# Reshaping a minibinder against a DUF3489 protein

The starting design is an 84-residue minibinder that rests two helices against a DUF3489 domain-containing protein from Sphingomonas. None of these binders has been made or tested, so all structures and binding effects are predictions.

Target sequence: MTNPSTSTGTGKPTRKSKASKSPDASSRNGPADPKQPSKQDRLAAMLLRDDGATLDHMVESTGWLPHTVRAALTGLKKKGYGITSDKVDGLRTYRAVAPK

Starting binder: SNGGGEEISDEEAKVMIDGLEALEYINNVEDIIDATEILRVASRYLTKAKLRKLIAKLEEVAARLKAPPEVIAAIERAKREVLG

This is the structural model for those sequences.
């Protein structure tokens, strides 16, 4: 018996509250990229909003060429999105409806 | 924060190519013009066999939409540029 009582259980009751340190970070259990959604996914989200988006806004948000943004919209049509546009005072605004 | 180069990313190139694979979903003439521009930009990432197929699809779409002569000419110009 050396001197066990001296240690006195260093485990303070100061429960770090995170006894479970369980990472809610299990969030990557899905197929989603761990970094962030693709820029095309962000475009879809912008277009699903009531306000939609203009081409310039989409270019600014993605940093893509205007042609690339337009190609992305065509790709969204293939994925089942209902893509529409309308001119308001000469400014074309795009909107989307989610696929069924 | 930015830690990479400003080159065209794989994501951007894939989006352009995916858009070219979706040509049959084009329902207006403006999208045909956009597709000719995308063909020119993306041609360096595609084989000539693939480019021929995409151009044939684009010509078929243009015929279905009864595209005006200016649009047909734009398709022909893009075809000559990318196929050499």
């Amino acid at each position: 018996m050396t001197n066990p009582s001296t240690s006195t259980g260093t485990g303070k009751p100061t429960r770090k509250s995170k006894a479970s340190k369980s990472p809610d970070a299990s969030s990557r259990n899905g197929p989603a990229d761990p970094k962030q959604p693709s820029k095309q996914d962000r475009l879809a989200a912008m277009l699903l909003r009531d306000d939609g988006a203009t081409l310039d806004h989409m270019v600014e948000s993605t940093g893509w060429l205007p042609h690339t943004v337009r190609a992305a919209l065509t790709g969204l049509k293939k994925k089942g999105y209902g893509i529409t546009s309308d001119k308001v005072d000469g400014l074309r605004t795009y909107r989307a409806v989610a696929p069924k | 924060s930015n830690g990479g180069g400003e080159e065209i990313s794989d994501e951007e190139a894939k989006v352009m190519i995916d858009g070219l694979e979706a040509l049959e979903y084009i329902n207006n003439v403006e999208d045909i013009i956009d597709a000719t521009e995308i063909l020119r930009v993306a041609s360096r990432y595609l084989t000539k066999a693939k480019l021929r197929k995409l151009i044939a699809k684009l010509e078929e779409v243009a015929a279905r939409l009864k595209a005006p002569p200016e649009v047909i000419a734009a398709i022909e110009r893009a075809k000559r540029e990318v196929l050499g």

Throughout, target residues are labelled as such, and all others belong to the binder. On the binder's first helix, Glu11 meets target Lys39 and Trp64, while Glu12 hydrogen-bonds to target Thr68 and the backbone of target Leu65. Val15 and Met16 gather around target Thr68, and Ala22 and Tyr25 lie against target Lys78. On the second helix, Asp31 and Asp34 form salt bridges with target Lys77 and Arg70, respectively, while Glu37 and Ile38 touch target His67.

Each trial is compared with the reference, the leading design at that point.

## Trial 1

When you put Asp34Tyr and Thr36Ser into the starting binder, predicted affinity rises sharply. Position 34 trades its salt bridge with target Arg70 for a hydrogen bond and stays nestled against it, while Met16 and Val41 gain contact with target His67. An aromatic ring can shelter arginine's flat end, which may explain the gain. Position 36 stays off the interface, but its share cannot be separated. Both edits enter the reference.

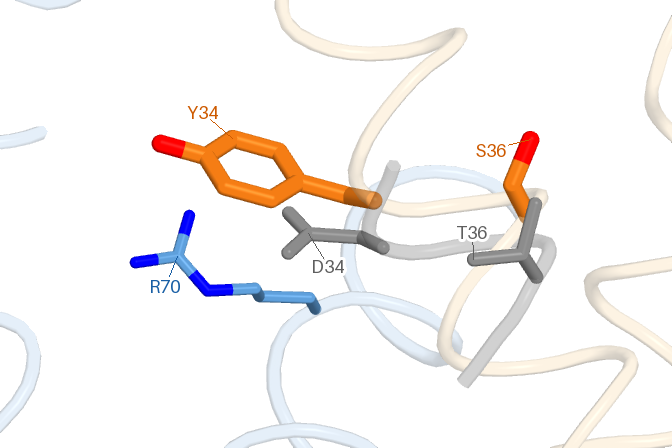
Asp34Tyr and Thr36Ser with target Arg70, showing old side chains in gray, new ones in orange and target residues in blue. The close-ups each come from a single predicted structure, whose polar contacts are dashed; the text goes by what most predictions agree on, which may be fewer bonds.

## Trial 2

Swapped into the reference, Glu6Phe, Glu12Ile, Gly19Ile and Val41Thr severely impair predicted binding. No reliable placement emerges, so the new contacts are unknown. Isoleucine cannot supply Glu12's side-chain hydrogen bonds, and it may crowd position 19, where glycine sits close to target Ala71 and Thr74. The reference stands.

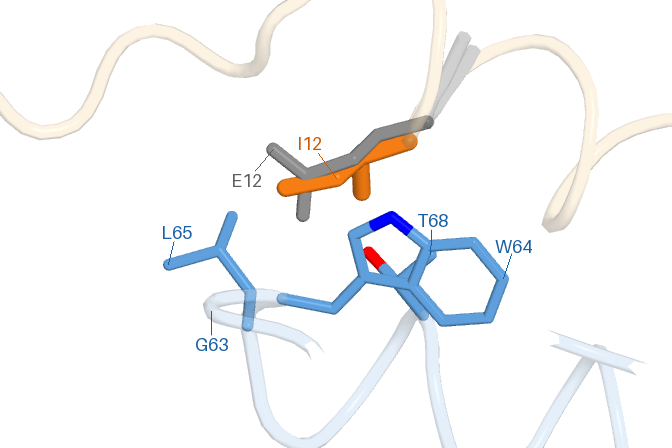
Glu12Ile overlaid on the earlier pose, with target Trp64, Leu65 and Thr68.

## Trial 3

Glu6Lys, Glu11Lys, Glu37Tyr and Ile38Leu together: probable large impairment. Lys11 gives up the salt bridge to target Lys39, as like charges would suggest, and leaves target Trp64. Leu38 keeps target Ala71 but loses target His67 and Arg70. Tyr37 still touches that histidine, but Met16 and Val41 no longer do. Nothing is kept.

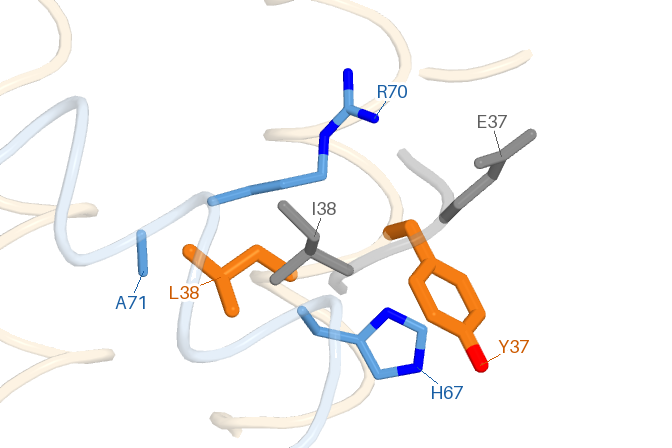
Ile38Leu and Glu37Tyr with target His67, Arg70 and Ala71.

## Trial 4

Here Asp31Asn and Ile38Ser are examined. Predicted binding is greatly diminished, and the model cannot settle the binder in place. Asparagine removes the charge that paired with target Lys77, and small, polar serine probably cannot fill Ile38's space among target His67, Arg70 and Ala71. Both edits are dropped.

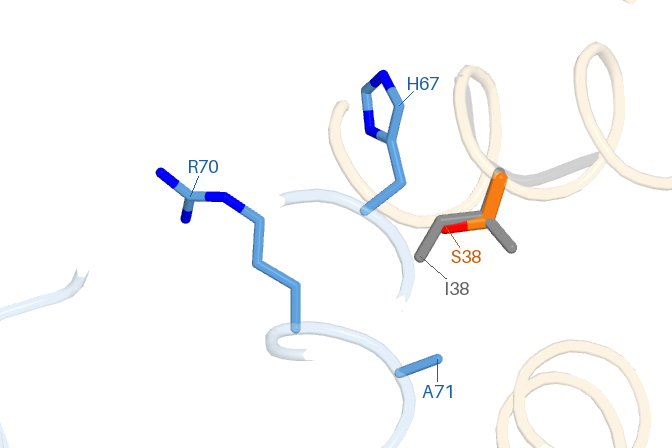
Ile38Ser overlaid on the earlier pose, with target His67, Arg70 and Ala71.

## Trial 5

With Gly19Ala and Tyr34Asp in the binder, predicted affinity falls steeply. Asp34 restores the salt bridge to target Arg70, and Ala19 presses against target Ala71 where glycine only grazed it. The result fits a preference for the ring at 34, though the added methyl at 19 could also be crowding the helices. The reference is unchanged.

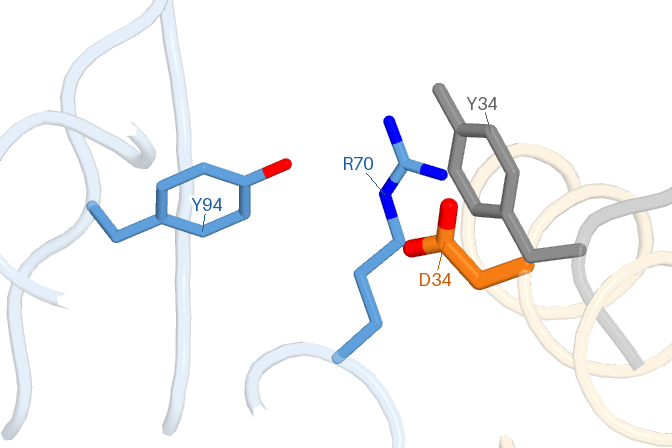
Tyr34Asp with target Arg70 and Tyr94.

## Trial 6

Added to the reference, Asn28Glu and Val41Ile boost predicted binding. Position 28 loses a faint contact with target Lys77, while Ile41 touches target His67 just as valine did. The longer side chain may cover the ring better, or the added negative charge may suit this basic surface; the contacts do not decide. Both edits are carried forward.

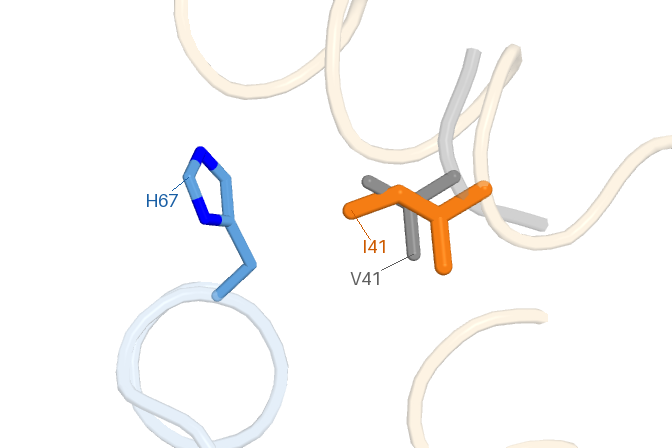
Val41Ile with target His67.

## Trial 7

Asn27Tyr with Glu37Tyr: a large impairment is predicted. Tyr27 only brushes target Lys77, as asparagine did. Tyr37 stays against target His67 but lacks the hydrogen bond Glu37 makes there in this reference. Glu11 also loses its bonds to target Lys39 and Trp64, and new contacts elsewhere apparently do not compensate. The pair is discarded.

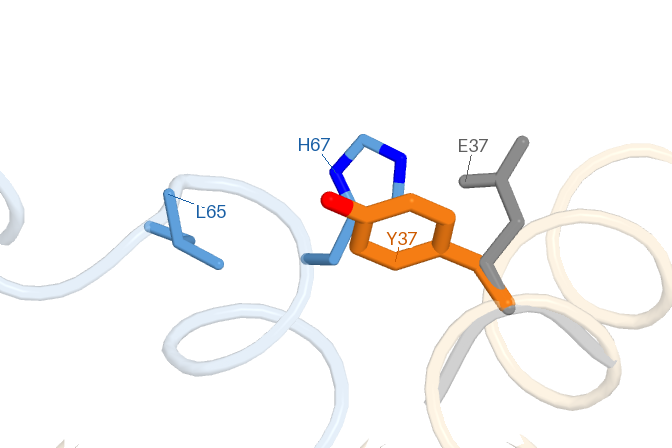
Glu37Tyr with target Leu65 and His67, the old binder overlaid on the new pose.

## Trial 8

Next come Tyr25Trp and Ile38Val, which markedly weaken modelled binding. Trp25 lies along target Lys77 and Lys78 as tyrosine did, but the shorter Val38 no longer reaches target Ala71. Val15 loses that alanine too, and Glu11 loses its salt bridge, suggesting a shifted fit. Neither edit is kept.

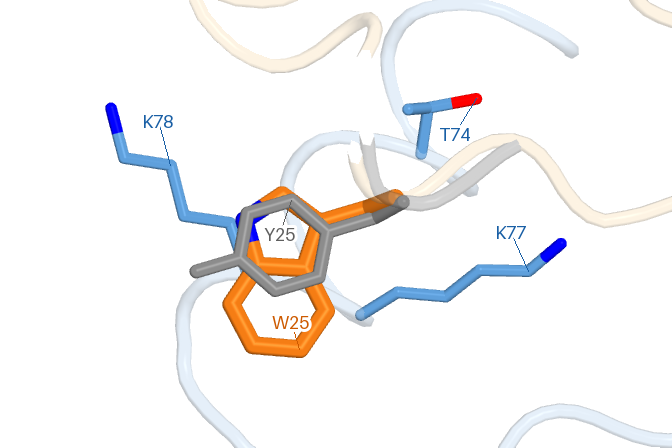
Tyr25Trp with target Thr74, Lys77 and Lys78, the old binder overlaid on the new pose.

## Trial 9

When you introduce Glu12Gly and Glu37Arg, expected affinity drops sharply. Glycine has no side chain to bond with target Leu65 and Thr68, and it tends to loosen a helix. Arg37 touches target His67 without the hydrogen bond and brings positive charge to an already basic surface. Either edit could account for the drop, and the reference stays.

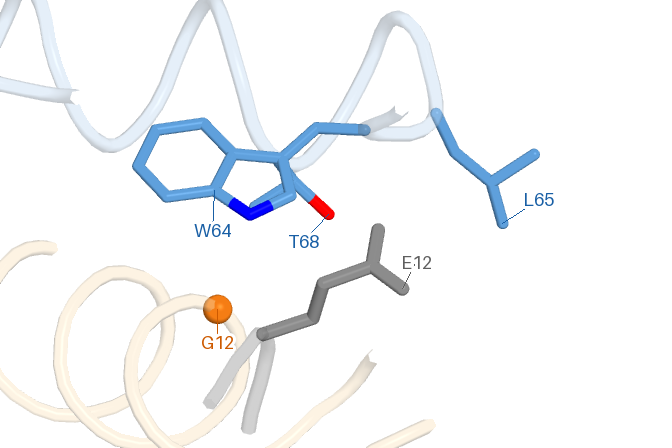
Glu12Gly with target Trp64, Leu65 and Thr68.

## Trial 10

Placed in the reference, Gly3Leu, Glu6Ile, Asn27Asp and Leu46Met improve predicted binding. Asp27 turns a glancing contact with target Lys77 into a salt bridge. Ile6 just skims target Leu65, and positions 3 and 46 stay off the interface. The charge pair is the most plausible cause, though it is not isolated. All four edits join the reference.

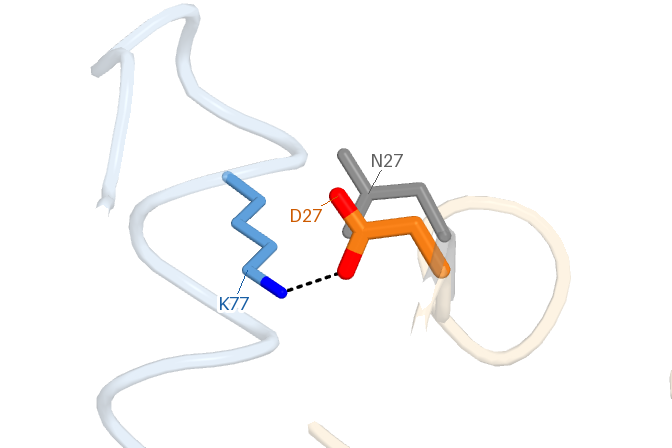
Asn27Asp with target Lys77.

## Trial 11

Gly5His, Val29Pro, Asp31Pro and Lys50Gln together: probably a wash. Of these positions, only Asp31 touches the target in the reference, and only lightly now that Asp27 pairs with target Lys77. The prolines fall near the start of the second helix, where they are usually easier to accommodate. The reference is retained.

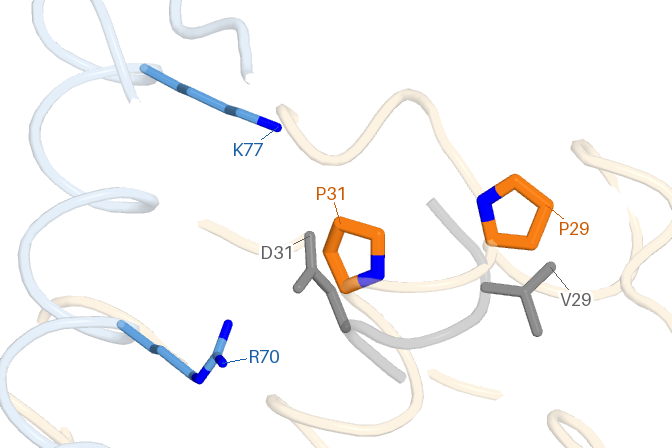
Asp31Pro and Val29Pro with target Arg70 and Lys77.

## Trial 12

Here Glu12Ile and Gly19Ala are examined, and predicted binding is strongly diminished. Ile12 still rests against target Trp64 and Thr68, but the hydrogen bonds are gone. Ala19 again meets target Ala71, while Val15 loses target Thr68 and Met16 loses target His67. Lost bonds or crowding could each unseat the first helix. The edits are set aside.

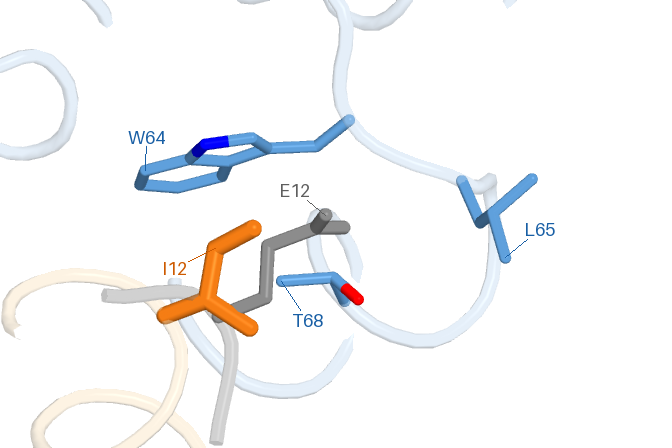
Glu12Ile with target Trp64, Leu65 and Thr68.

## Trial 13

Put Glu11Val, Glu12Leu, Ala22Met and Tyr34Ile into the binder, and predicted affinity falls a long way. There is no trustworthy pose to inspect. Nonpolar side chains at 11, 12 and 34 cannot reproduce the reference's polar bonds, and methionine may be too large beside target Thr74 and Lys78. None is adopted.

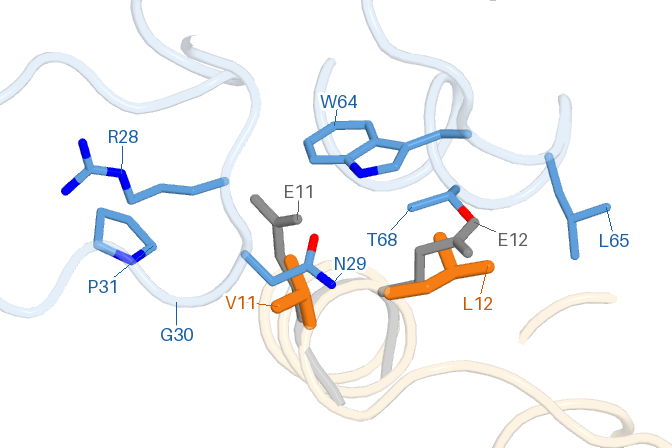
Glu12Leu and Glu11Val overlaid on the earlier pose, with target Trp64, Leu65 and Thr68.

## Trial 14

Swapped in together, Glu11Met and Ile38Leu heavily impair modelled binding. Met11 loses the salt bridge to target Lys39 and scarcely reaches target Trp64. Leu38 retains target His67 and Ala71, which points toward position 11, although leucine's different branching could also fit less well. The reference holds.

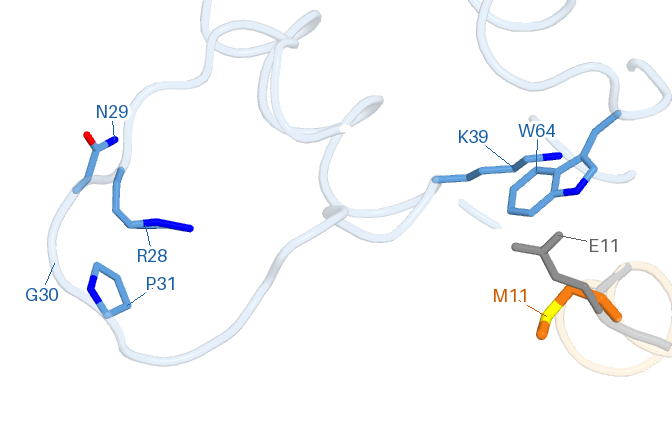
Glu11Met with target Lys39 and Trp64.

## Trial 15

Ser9Leu with Glu21Gln: probable large impairment. Leu9 stays clear of the target, and Gln21 gains a backbone hydrogen bond with target Lys78, so local contacts do not explain the result. Elsewhere, Glu11 swaps its salt bridge for bonds to the target backbone, and Met16 leaves target His67. Serine often caps a helix, so replacing Ser9 may disturb the one that follows. Both edits are dropped.

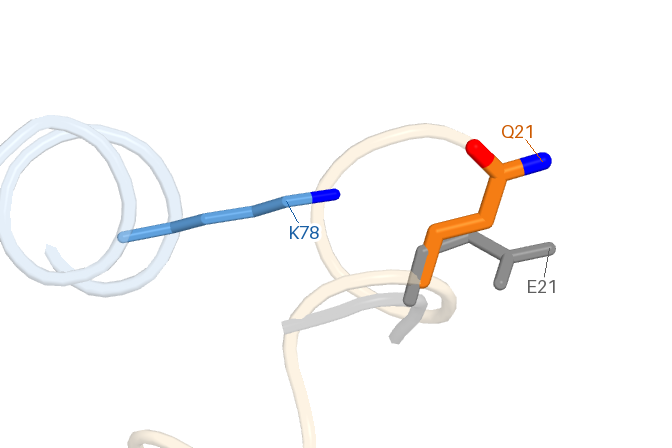
Glu21Gln with target Lys78.

## Trial 16

This trial examines Glu12Gln and Tyr34Glu. Predicted binding is reduced. Gln12 preserves glutamate's contacts, including the hydrogen bonds. Glu34 forms a salt bridge with target Arg70 and a hydrogen bond with target His67, but Glu37 loses its bond to that histidine and Ile38 pulls away from it. Losing the ring at 34 or the charge at 12 may be the cost. The reference remains.

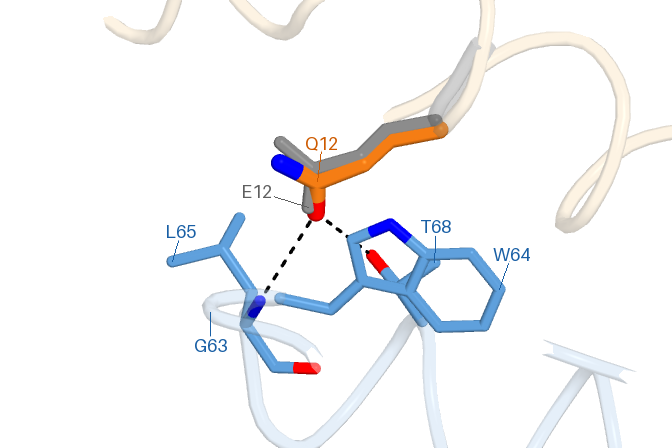
Glu12Gln with target Trp64, Leu65 and Thr68.

## Trial 17

When you add Glu11Tyr, Val15Ile, Glu21Pro and Ile26Met, predicted affinity plunges, and the binder's position becomes uncertain. Tyrosine removes the charge facing target Lys39, Ile15 adds bulk among target Trp64, Thr68 and Ala72, and a proline within the first helix may kink it. None of the edits is kept.

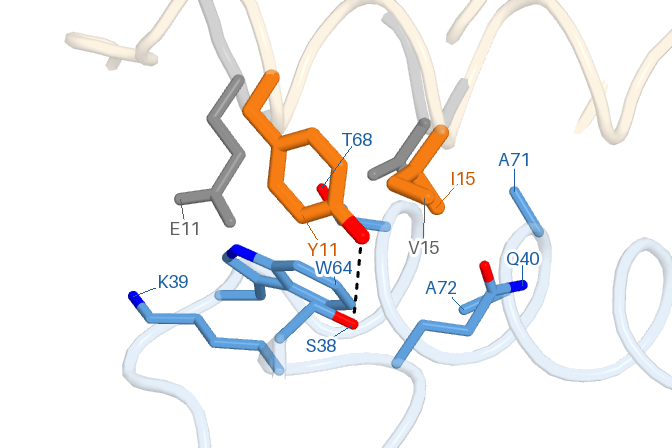
Val15Ile and Glu11Tyr with target Lys39, Trp64, Thr68, Ala71 and Ala72.

## The resulting design

The best design comes from trial 10 and also carries the edits from trials 1 and 6. It is predicted to bind far better than the start, with a confidently modelled interface.

Final binder: SNLGGIEISDEEAKVMIDGLEALEYIDEVEDIIYASEILRIASRYMTKAKLRKLIAKLEEVAARLKAPPEVIAAIERAKREVLG

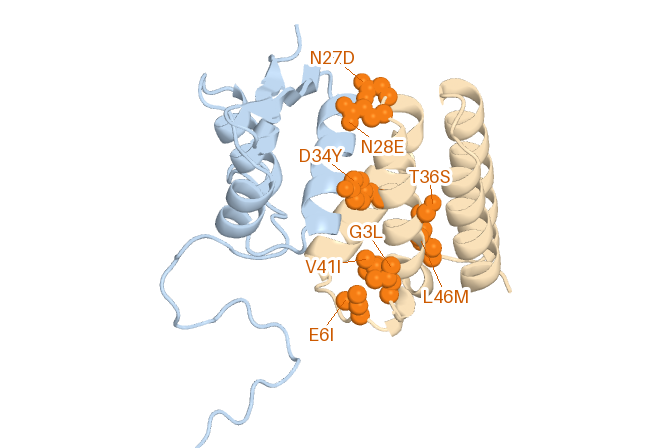
The whole final complex, with the target pale blue, the binder pale orange and side chains that differ from the start as orange spheres.

## What this target wants

Because the edits came in groups, each preference is an inference. The predictions favor acidic side chains at 11 and 27, facing target Lys39 and Lys77. They also favor glutamates at 12 and 37, hydrogen-bonding to target Leu65 and Thr68 and to target His67, respectively. At target Arg70, Tyr34 fares better than an acid, despite the salt bridge an acid offers.

Between these polar anchors, the predictions favor close nonpolar packing: Val15 and Met16 around target Thr68, isoleucines at 38 and 41 against target His67, and Ala22 and Tyr25 along target Lys78.

They argue against removing the charge at 11, removing hydrogen bonding at 12 or 37, enlarging Gly19, and shrinking or reshaping Ile38. Even positions off the interface, such as Ser9 and Glu21, call for care.